Designing a minibinder against an adenine-specific DNA methyltransferase

The starting design is a 71-residue minibinder that lays two helices against its target, a site-specific DNA-methyltransferase (adenine-specific).

Target sequence: MSKHDINQTNPVAPWLGGKRNLAKRICAIIDADPHLTYAEPFVGMGGIFLRRRKQAKAEFINDAQRDVYNLFRVLQEHYVAFLDLLRFQLTTQANFLRLLETDPSTLTDMQRAARFLYLQRTAFGGKISGRNFGLSADRPARFNLTTLEPDLEALHSRLSGVTITCMDYADFIRRIDRPSALFYLDPPYWGCEGDYGKALFDRSAFDQMARQLSGIRGRFIMSINDVPEIREIFGGFYLQEVETTYTVGRSNDARGARAELLISNFDRS

Starting design: EEFDDDEFWRIFFRLARELRADYRAEFQAALRRARGDPDAEMSEDDEEDFIYLFFKTVLVLAYAEYRRRNA

Backbone model:
Amino acid sequence: MSKHDINQTNPVAPWLGGKRNLAKRICAIIDADPHLTYAEPFVGMGGIFLRRRKQAKAEFINDAQRDVYNLFRVLQEHYVAFLDLLRFQLTTQANFLRLLETDPSTLTDMQRAARFLYLQRTAFGGKISGRNFGLSADRPARFNLTTLEPDLEALHSRLSGVTITCMDYADFIRRIDRPSALFYLDPPYWGCEGDYGKALFDRSAFDQMARQLSGIRGRFIMSINDVPEIREIFGGFYLQEVETTYTVGRSNDARGARAELLISNFDRS
Amino acid sequence: EEFDDDEFWRIFFRLARELRADYRAEFQAALRRARGDPDAEMSEDDEEDFIYLFFKTVLVLAYAEYRRRNA
């Protein structure tokens, strides 16, 4: 179990003048909390869940996005077949390009998972060095199964015993809520109504979230952008500023640092 | 007006490809300013932080574009 903790413990440089990086700081807070049930209503790509060094007795991860759910479920329950697909059927750029061009509604769950993994890896997984690095859709050399397979095996192993769902976050919380639960929420950032058109969550959605969280039996930690509207909506909770190097929408903020807000229904000082 | 996951992810990954280099350069510049070292290189931890924050950034931008197209 603890053998891959070494990969997460590569030298940790202080973040922005001695502060830890955001993800490592969040994981440390979660790992220090005495909970028996851990749940993430917005697991996304698993940035926090997969970085943890401890496992809770009961673990639940959720995302309302079907392809996110499907990738985790395929890796958990169909791992060997998924590897065979990658090893023997999707071995060239042309194979993946055909998947990208195919109507997704006609793909199997494993094909959709492979397609999604390829897109995720080619968009986010490439190494960046020097000023001449570029991503190209026609250069899938970065999707190399030989280097990827150990990561996939570790992920498969980590998902053992984890309950994976694809439901609305409010229903997910209601279903799991109990005194021994810690929820980690990484919801969509607040967006100005004019800047992003119709934001993913409008104000009423965040109001509803705050109302629900005020009544849960367990504990929660939430990470979200620090803006006045969020402070108003979640002002009844414990708020802690955490500086980051980079945030969404820094069009007029040339300093490059922007506060992230950690919100909880318990004192963490 | 059911949410179209396939359209959303197409927008999301297109934006990620188009914006990554510029956003990484901005992240690195901010890092160098914060450390007072104009030659600082990004460590593996810095790359992980960039990817984490960049993913969240593209998510917001993709939802904004998706909603604009389907308004």

On the binder's first helix, Trp9 and Phe13 rest against a helical patch around target Phe116. The second helix supplies salt bridges, from Glu48 to target Arg51 and from Lys56 to target Asp186. Both helices gather around Phe124, in a target loop, touching it through binder Phe12, Phe13, Ala16, Arg20, Ile51, Phe54 and Phe55.

All structures and changes in binding here are computed predictions, not laboratory measurements. Each design is compared with the parent sequence, the best one up to that point.

1. What happens when F12R and V60R are made together? The design underperforms in silico. In the parent, binder Phe12 leans on target Phe124 and binder Val60 on target Tyr189. Both mutations put a charge where a nonpolar group met an aromatic ring, which may spoil the fit. The variant has no reliable predicted placement, and the loss cannot be assigned to either mutation alone.

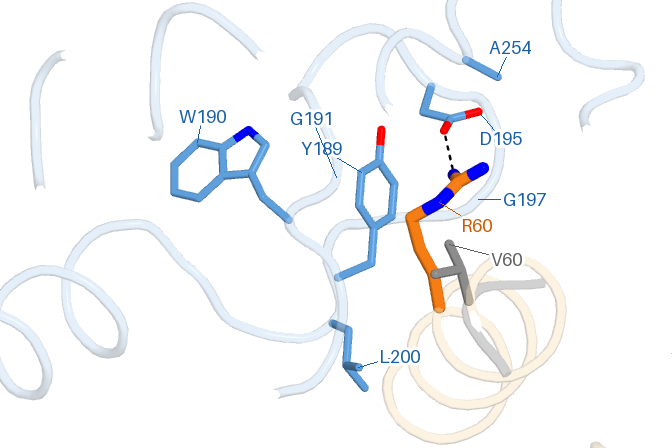
V60R near target Tyr189, Trp190 and Gly191, with the old side chain gray, the new one orange and target residues blue. These views use one predicted model apiece and draw its polar contacts as dashes; the text goes by what most predictions agree on, which may be fewer bonds.

2. How does L53R fare? It is predicted to be damaging. Leu53, on the binder's second helix, lies against Tyr246 in a target loop. Where the arginine would settle is uncertain, but a compact hydrocarbon probably covers this ring better than a long, charged side chain that needs water or a polar partner.

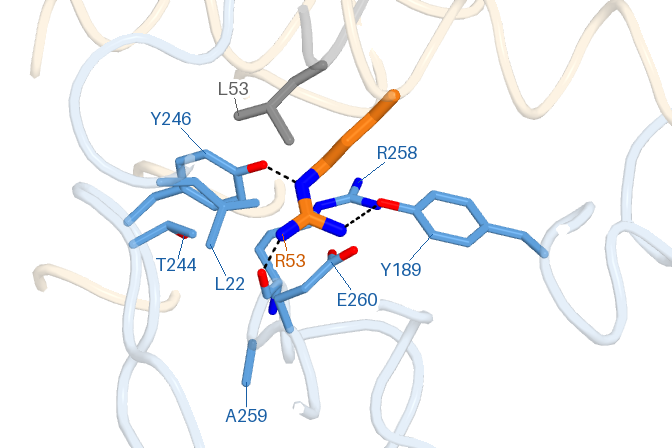
L53R among target Leu22, Tyr246 and Arg258.

3. What is the effect of K56M? The design underperforms by a wide margin in silico. Binder Lys56 forms a salt bridge with target Asp186 while lying along target Tyr189. Methionine has a similar reach but no charge, so the missing ion pair is a likely cause, although there is no dependable model of the variant to confirm it.

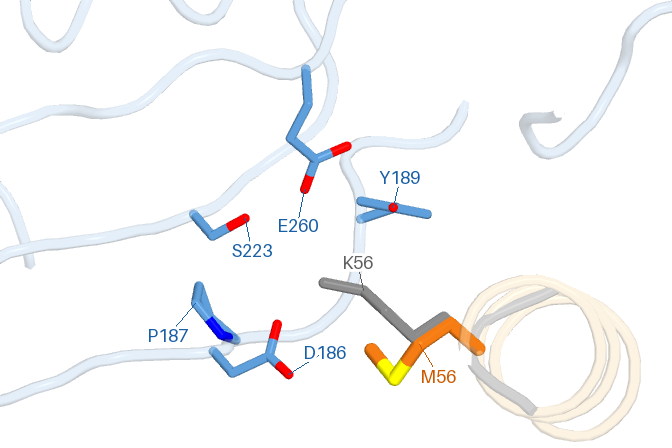
K56M laid onto the parent's pose, with target Asp186, Tyr189 and Glu260.

4. What do E44M and L61A do as a pair? Together they are predicted to be damaging. Neither Glu44 nor Leu61, both on the binder's second helix, keeps a steady hold on the target, and their replacements cannot be placed, so contacts do not explain the result. An effect on the binder's own fold is one possibility.

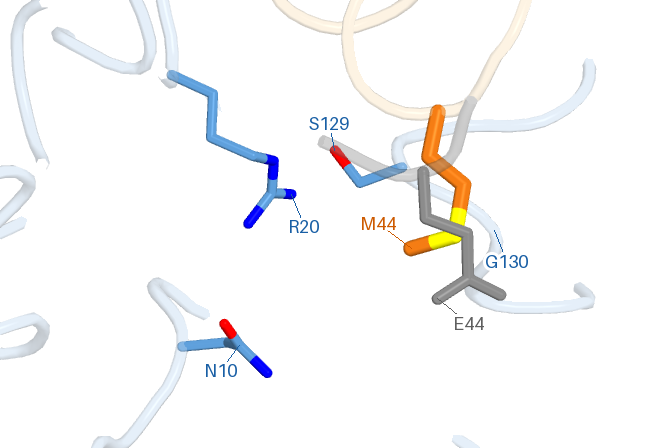
E44M with target Asn10, Arg20 and Ser129.

5. How does a design with F13M and D49L compare? It underperforms the parent sequence in silico. Binder Phe13 nestles among target Phe116, Leu119, Gln120, Ala123 and Phe124, while binder Asp49 hydrogen-bonds to target Asn21. The new contacts are unresolved. Methionine lacks the broad ring and leucine's side chain cannot hydrogen-bond, so either change could be responsible.

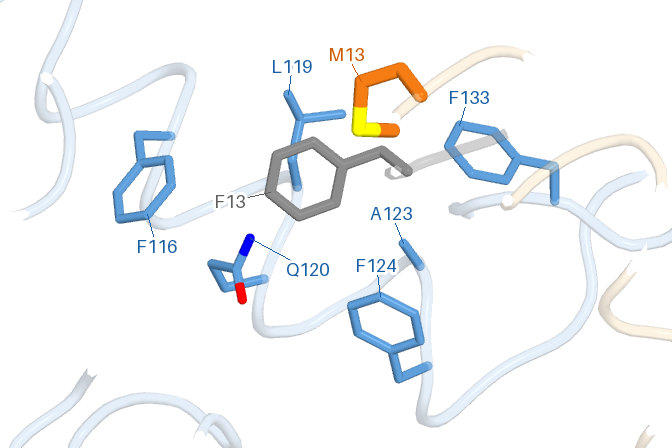
F13M among target Phe116, Leu119, Gln120 and Phe124.

6. What follows from F12D? It is predicted to be severely damaging, and the complex no longer has a well-defined arrangement. Binder Phe12 belongs to the largely nonpolar cluster around target Phe124. Aspartate is short and costly to remove from water, so it plausibly leaves that ring poorly covered. The earlier design containing F12R is consistent with this reading.

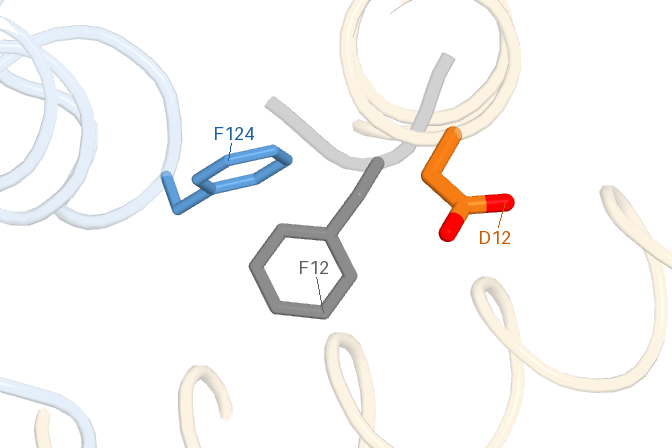
F12D beside target Phe124.

7. What does F13A do on its own? The design underperforms in silico. Alanine cuts away the binder ring that spanned the target patch from Phe116 to Phe124. Although the new geometry is uncertain, a methyl group is unlikely to fill that space, which suggests that hydrophobic bulk matters at binder position 13.

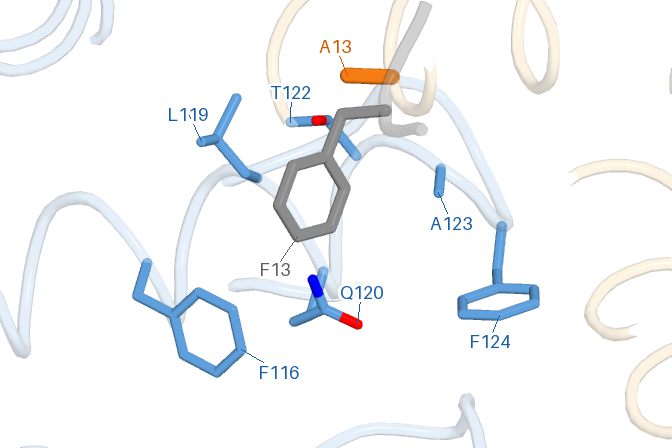
F13A facing target Phe116, Leu119, Ala123 and Phe124.

8. How does the design respond to E48R? It underperforms heavily in silico. Binder Glu48 pairs with Arg51 on a target helix, and the mutation reverses its charge. No trustworthy structure emerges, but the simplest inference is that an attraction has become a repulsion between arginines.

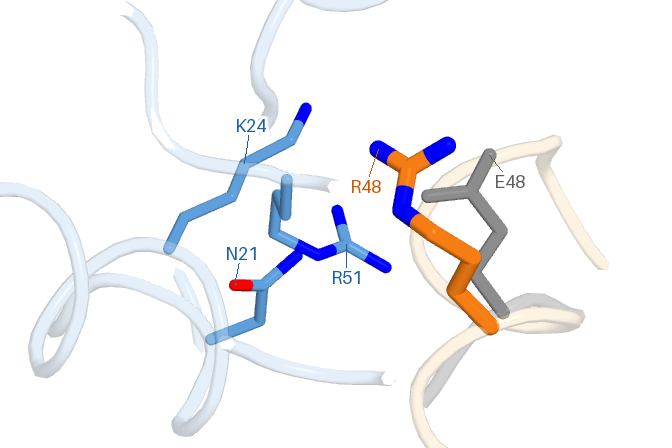
E48R laid onto the parent's pose, near target Asn21, Lys24 and Arg51.

9. What comes of D5Q? It is predicted to be advantageous, and this design becomes the parent sequence. Binder Asp5 had a salt bridge with target Arg66. Gln5 instead hydrogen-bonds to the backbone of target Ala64 and Arg66 and rests against Gln65 and Arg66, while the binder shifts position. The longer, neutral amide can both donate and accept hydrogen bonds, which may suit this stretch of backbone better than a carboxylate does.

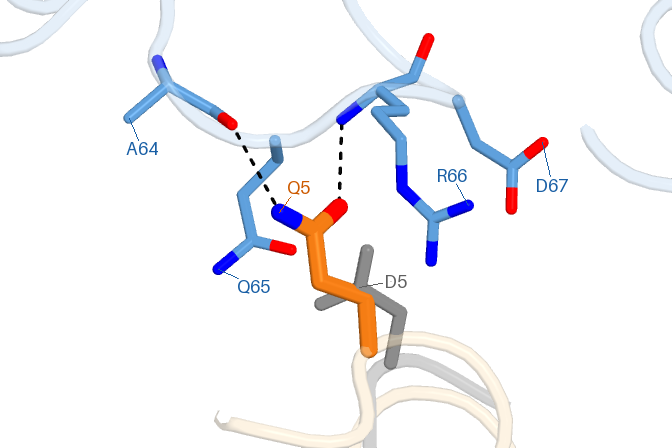
D5Q alongside target Ala64, Gln65, Arg66 and Asp67.

10. What results from combining F13Y and K56N? The pair is predicted to be highly damaging, with no clear bound arrangement. In the current parent, binder Lys56 bridges to target Asp186 and Glu260, which a short, neutral asparagine cannot do. Tyrosine at binder position 13 brings a hydroxyl to the mostly nonpolar patch at target Phe116 and Leu119. K56M makes the lost charge a reasonable suspect, but both mutations may contribute.

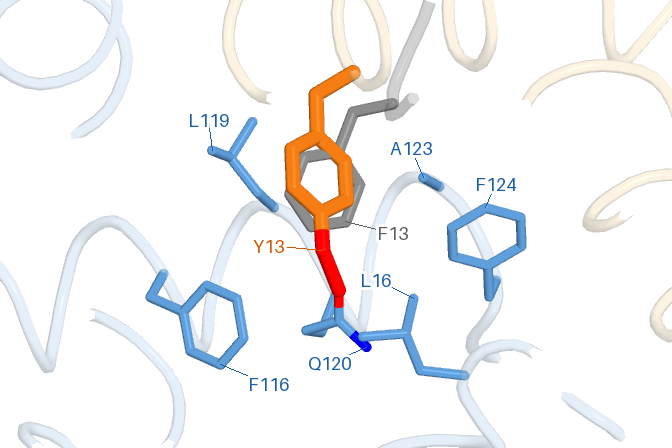
F13Y among target Phe116, Leu119, Gln120 and Ala123.

11. Where do R20Y and F54H leave the design? It outperforms the parent sequence in silico, and both mutations are carried forward. Binder Arg20 touched target Phe124 and hydrogen-bonded to the backbone of Ala123, Phe124 and Gly126. With the binder's position shifted, Tyr20 gives up those bonds and lies against target Phe124 and Gly125. Binder His54 keeps the contact that Phe54 had with target Phe124. A flat ring may fit well over this glycine-rich loop, though neither mutation is tested separately.

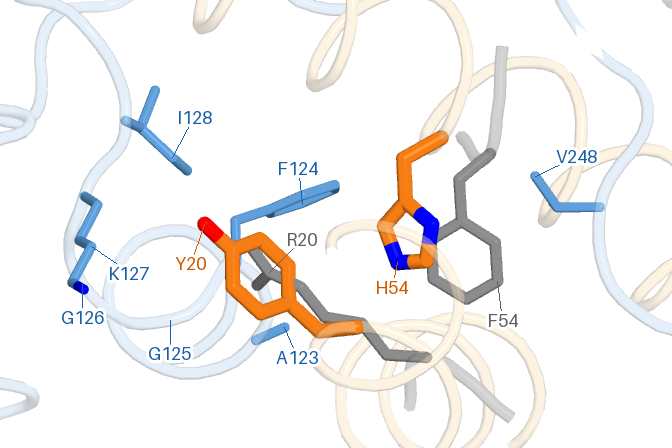
R20Y and F54H around target Ala123, Phe124, Gly125 and Gly126.

12. What is the outcome of Y20F with L31F? The design underperforms sharply in silico and cannot be positioned with confidence. Binder Tyr20, next to target Phe124 and Gly125, loses only its hydroxyl, and binder Leu31 had no lasting target contact. The contacts therefore explain little. The hydroxyl may matter, or the larger residue at position 31 may disturb the binder's fold.

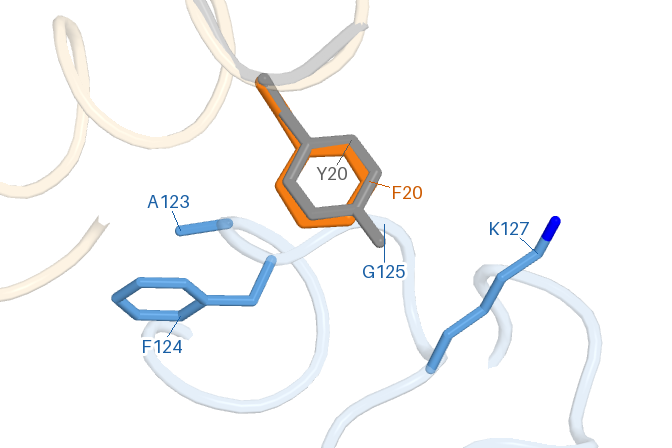
Y20F laid onto the parent's pose, beside target Phe124 and Gly125.

13. How do A16Q and A30M perform together? They are predicted to be very damaging. Binder Ala16 sits directly against target Phe124, whereas binder Ala30 has no consistent partner in this parent. Glutamine could crowd the target ring, but the new side chains have no reliable placement and a contribution from methionine cannot be excluded.

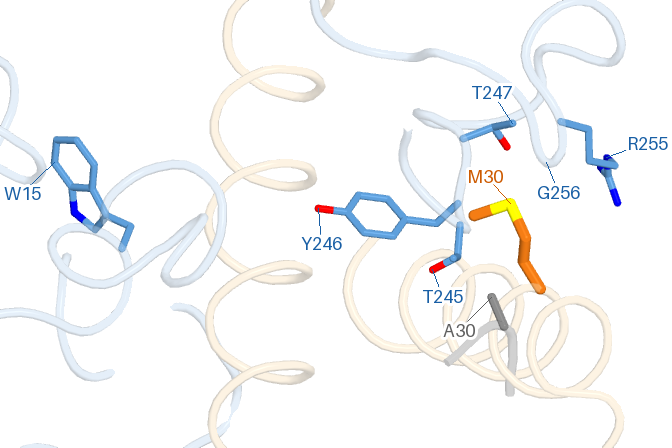
A30M near target Thr245, Tyr246 and Thr247.

14. What happens with F55R? The design greatly underperforms the parent sequence in silico. Binder Phe55 meets target Phe124 ring to ring. The arginine's contacts are undetermined, but placing a positive charge in this sheltered spot, next to binder Lys56, may be costly when nothing is added to balance it.

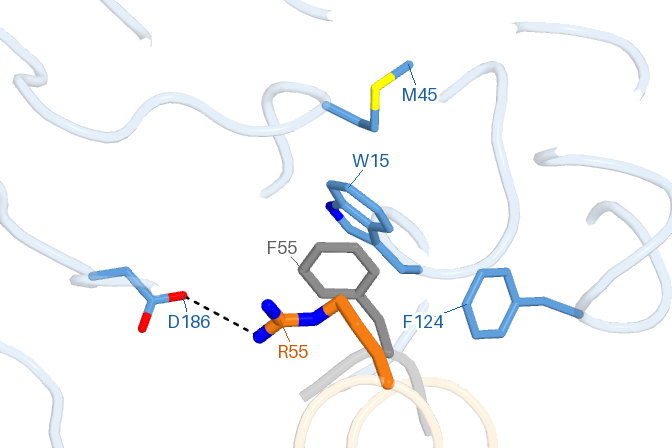
F55R with target Met45, Phe124 and Asp186.

15. What do F13I and D49L yield? The combination is predicted to be strongly damaging, and its bound structure is unclear. Isoleucine replaces the binder ring beside target Phe116 and Leu119 with a smaller, branched group, while leucine removes the binder carboxylate that hydrogen-bonds to target Asn21. Both designs containing D49L fall behind, but each also changes Phe13, so the cost of D49L itself is unknown.

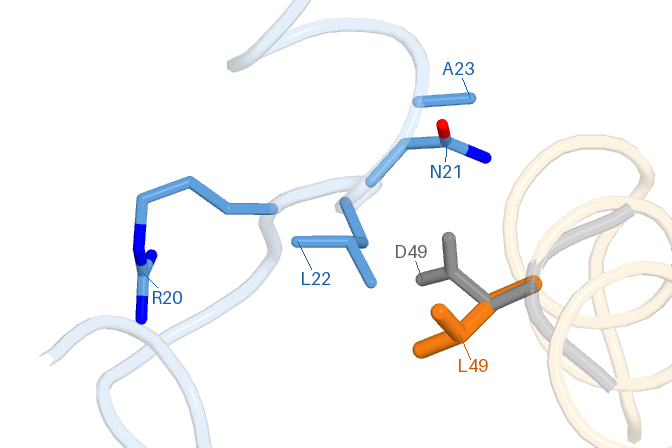
D49L laid onto the parent's pose, near target Arg20, Asn21 and Leu22.

16. What difference does R67Q make? It is predicted to be tolerated, performing about level with the parent sequence, and is not carried forward. Binder Arg67 touches Lys198 in a target loop. Gln67 keeps that contact and adds a hydrogen bond to the same residue's backbone, while binder Phe13 loses touch with target Ala123. These changes may offset each other, or may simply matter little.

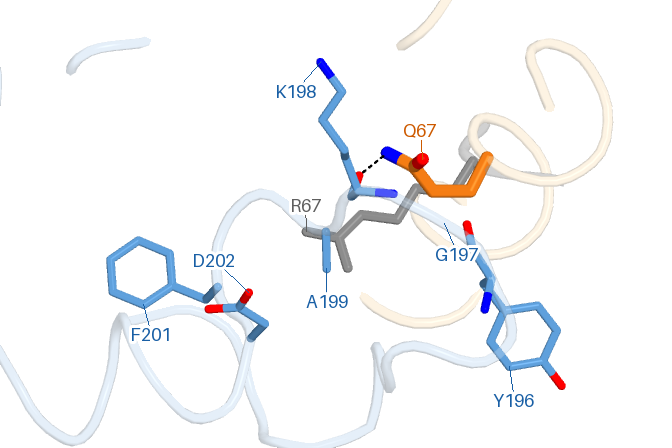
R67Q beside target Gly197, Lys198 and Ala199.

17. How does W9K turn out? In silico it underperforms by a large margin. Binder Trp9 hydrogen-bonds to target Gln65 and presses against both Gln65 and Phe116. Lysine's position cannot be established, but its thin, flexible, charged chain is probably a poor substitute for a rigid ring system offering both a broad surface and a hydrogen-bond donor.

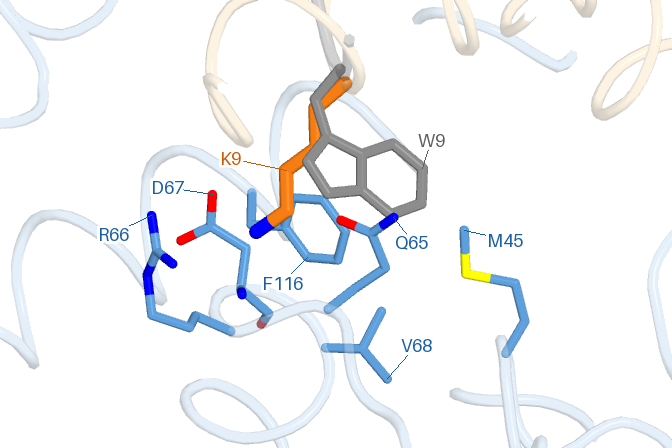
W9K laid onto the parent's pose, with target Gln65, Val68 and Phe116.

18. What happens when F55R is paired with L59E? The design outperforms the parent sequence in silico, and both mutations are kept. Binder Arg55 retains the contact with target Phe124 and gains a hydrogen bond to target Gln120. Binder Glu59 reaches target Pro188, where Leu59 had no steady contact. Because F55R alone fares far worse on the same parent, L59E makes the difference in this pairing. Lying about one helical turn away, the glutamate may balance the arginine's charge, although L59E alone is untested.

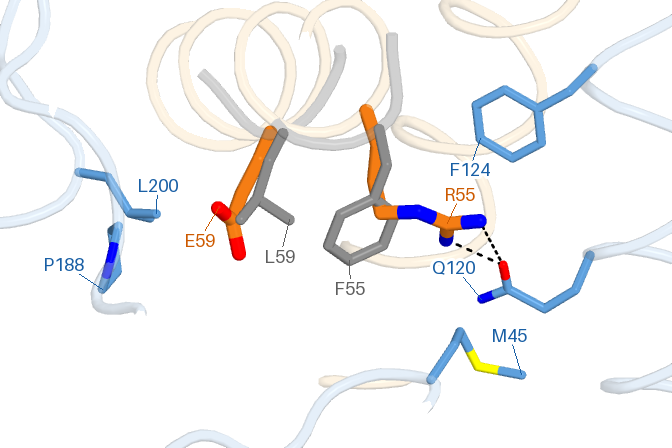
F55R and L59E with target Gln120, Phe124 and Pro188.

The best design overall carries D5Q, R20Y, F54H, F55R and L59E. It far outperforms the starting design in silico, and its interface is predicted with confidence.

Final design: EEFDQDEFWRIFFRLARELYADYRAEFQAALRRARGDPDAEMSEDDEEDFIYLHRKTVEVLAYAEYRRRNA

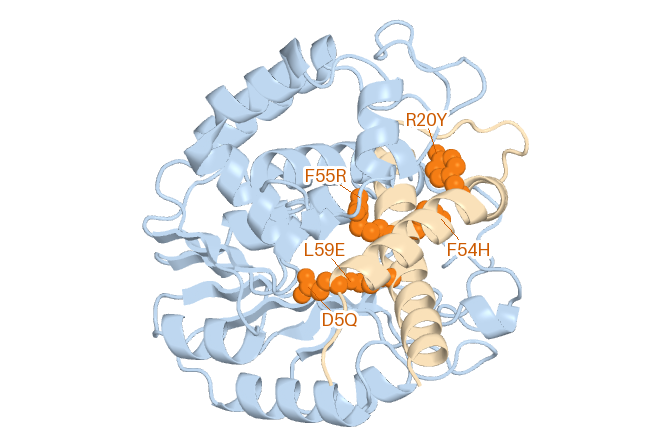
The whole final complex, with the target pale blue, the binder pale orange and side chains that differ from the start as orange spheres.

The predictions favor a binder that surrounds target Phe124 and covers the neighboring helical patch. On the binder's first helix, that means aromatic side chains at positions 9, 12 and 13, probably a small residue at 16, and glutamine at 5 to reach the target backbone. Binder Tyr20 and His54 are favored as a pair, as are Arg55 and Glu59.

Along the second helix, the predictions favor complementary charges: an acid at binder position 48 for target Arg51, and lysine at 56 for target Asp186. Leucine is preferred to arginine at 53. Binder Asp49 and Val60 also seem worth keeping for target Asn21 and Tyr189, though the evidence comes only from paired mutations. Binder position 67 accepts either arginine or glutamine. The changes to avoid, by these predictions, are charging positions 9 or 12, shrinking 13, reversing the charge at 48, neutralizing 56, and placing arginine at 55 without the accompanying glutamate.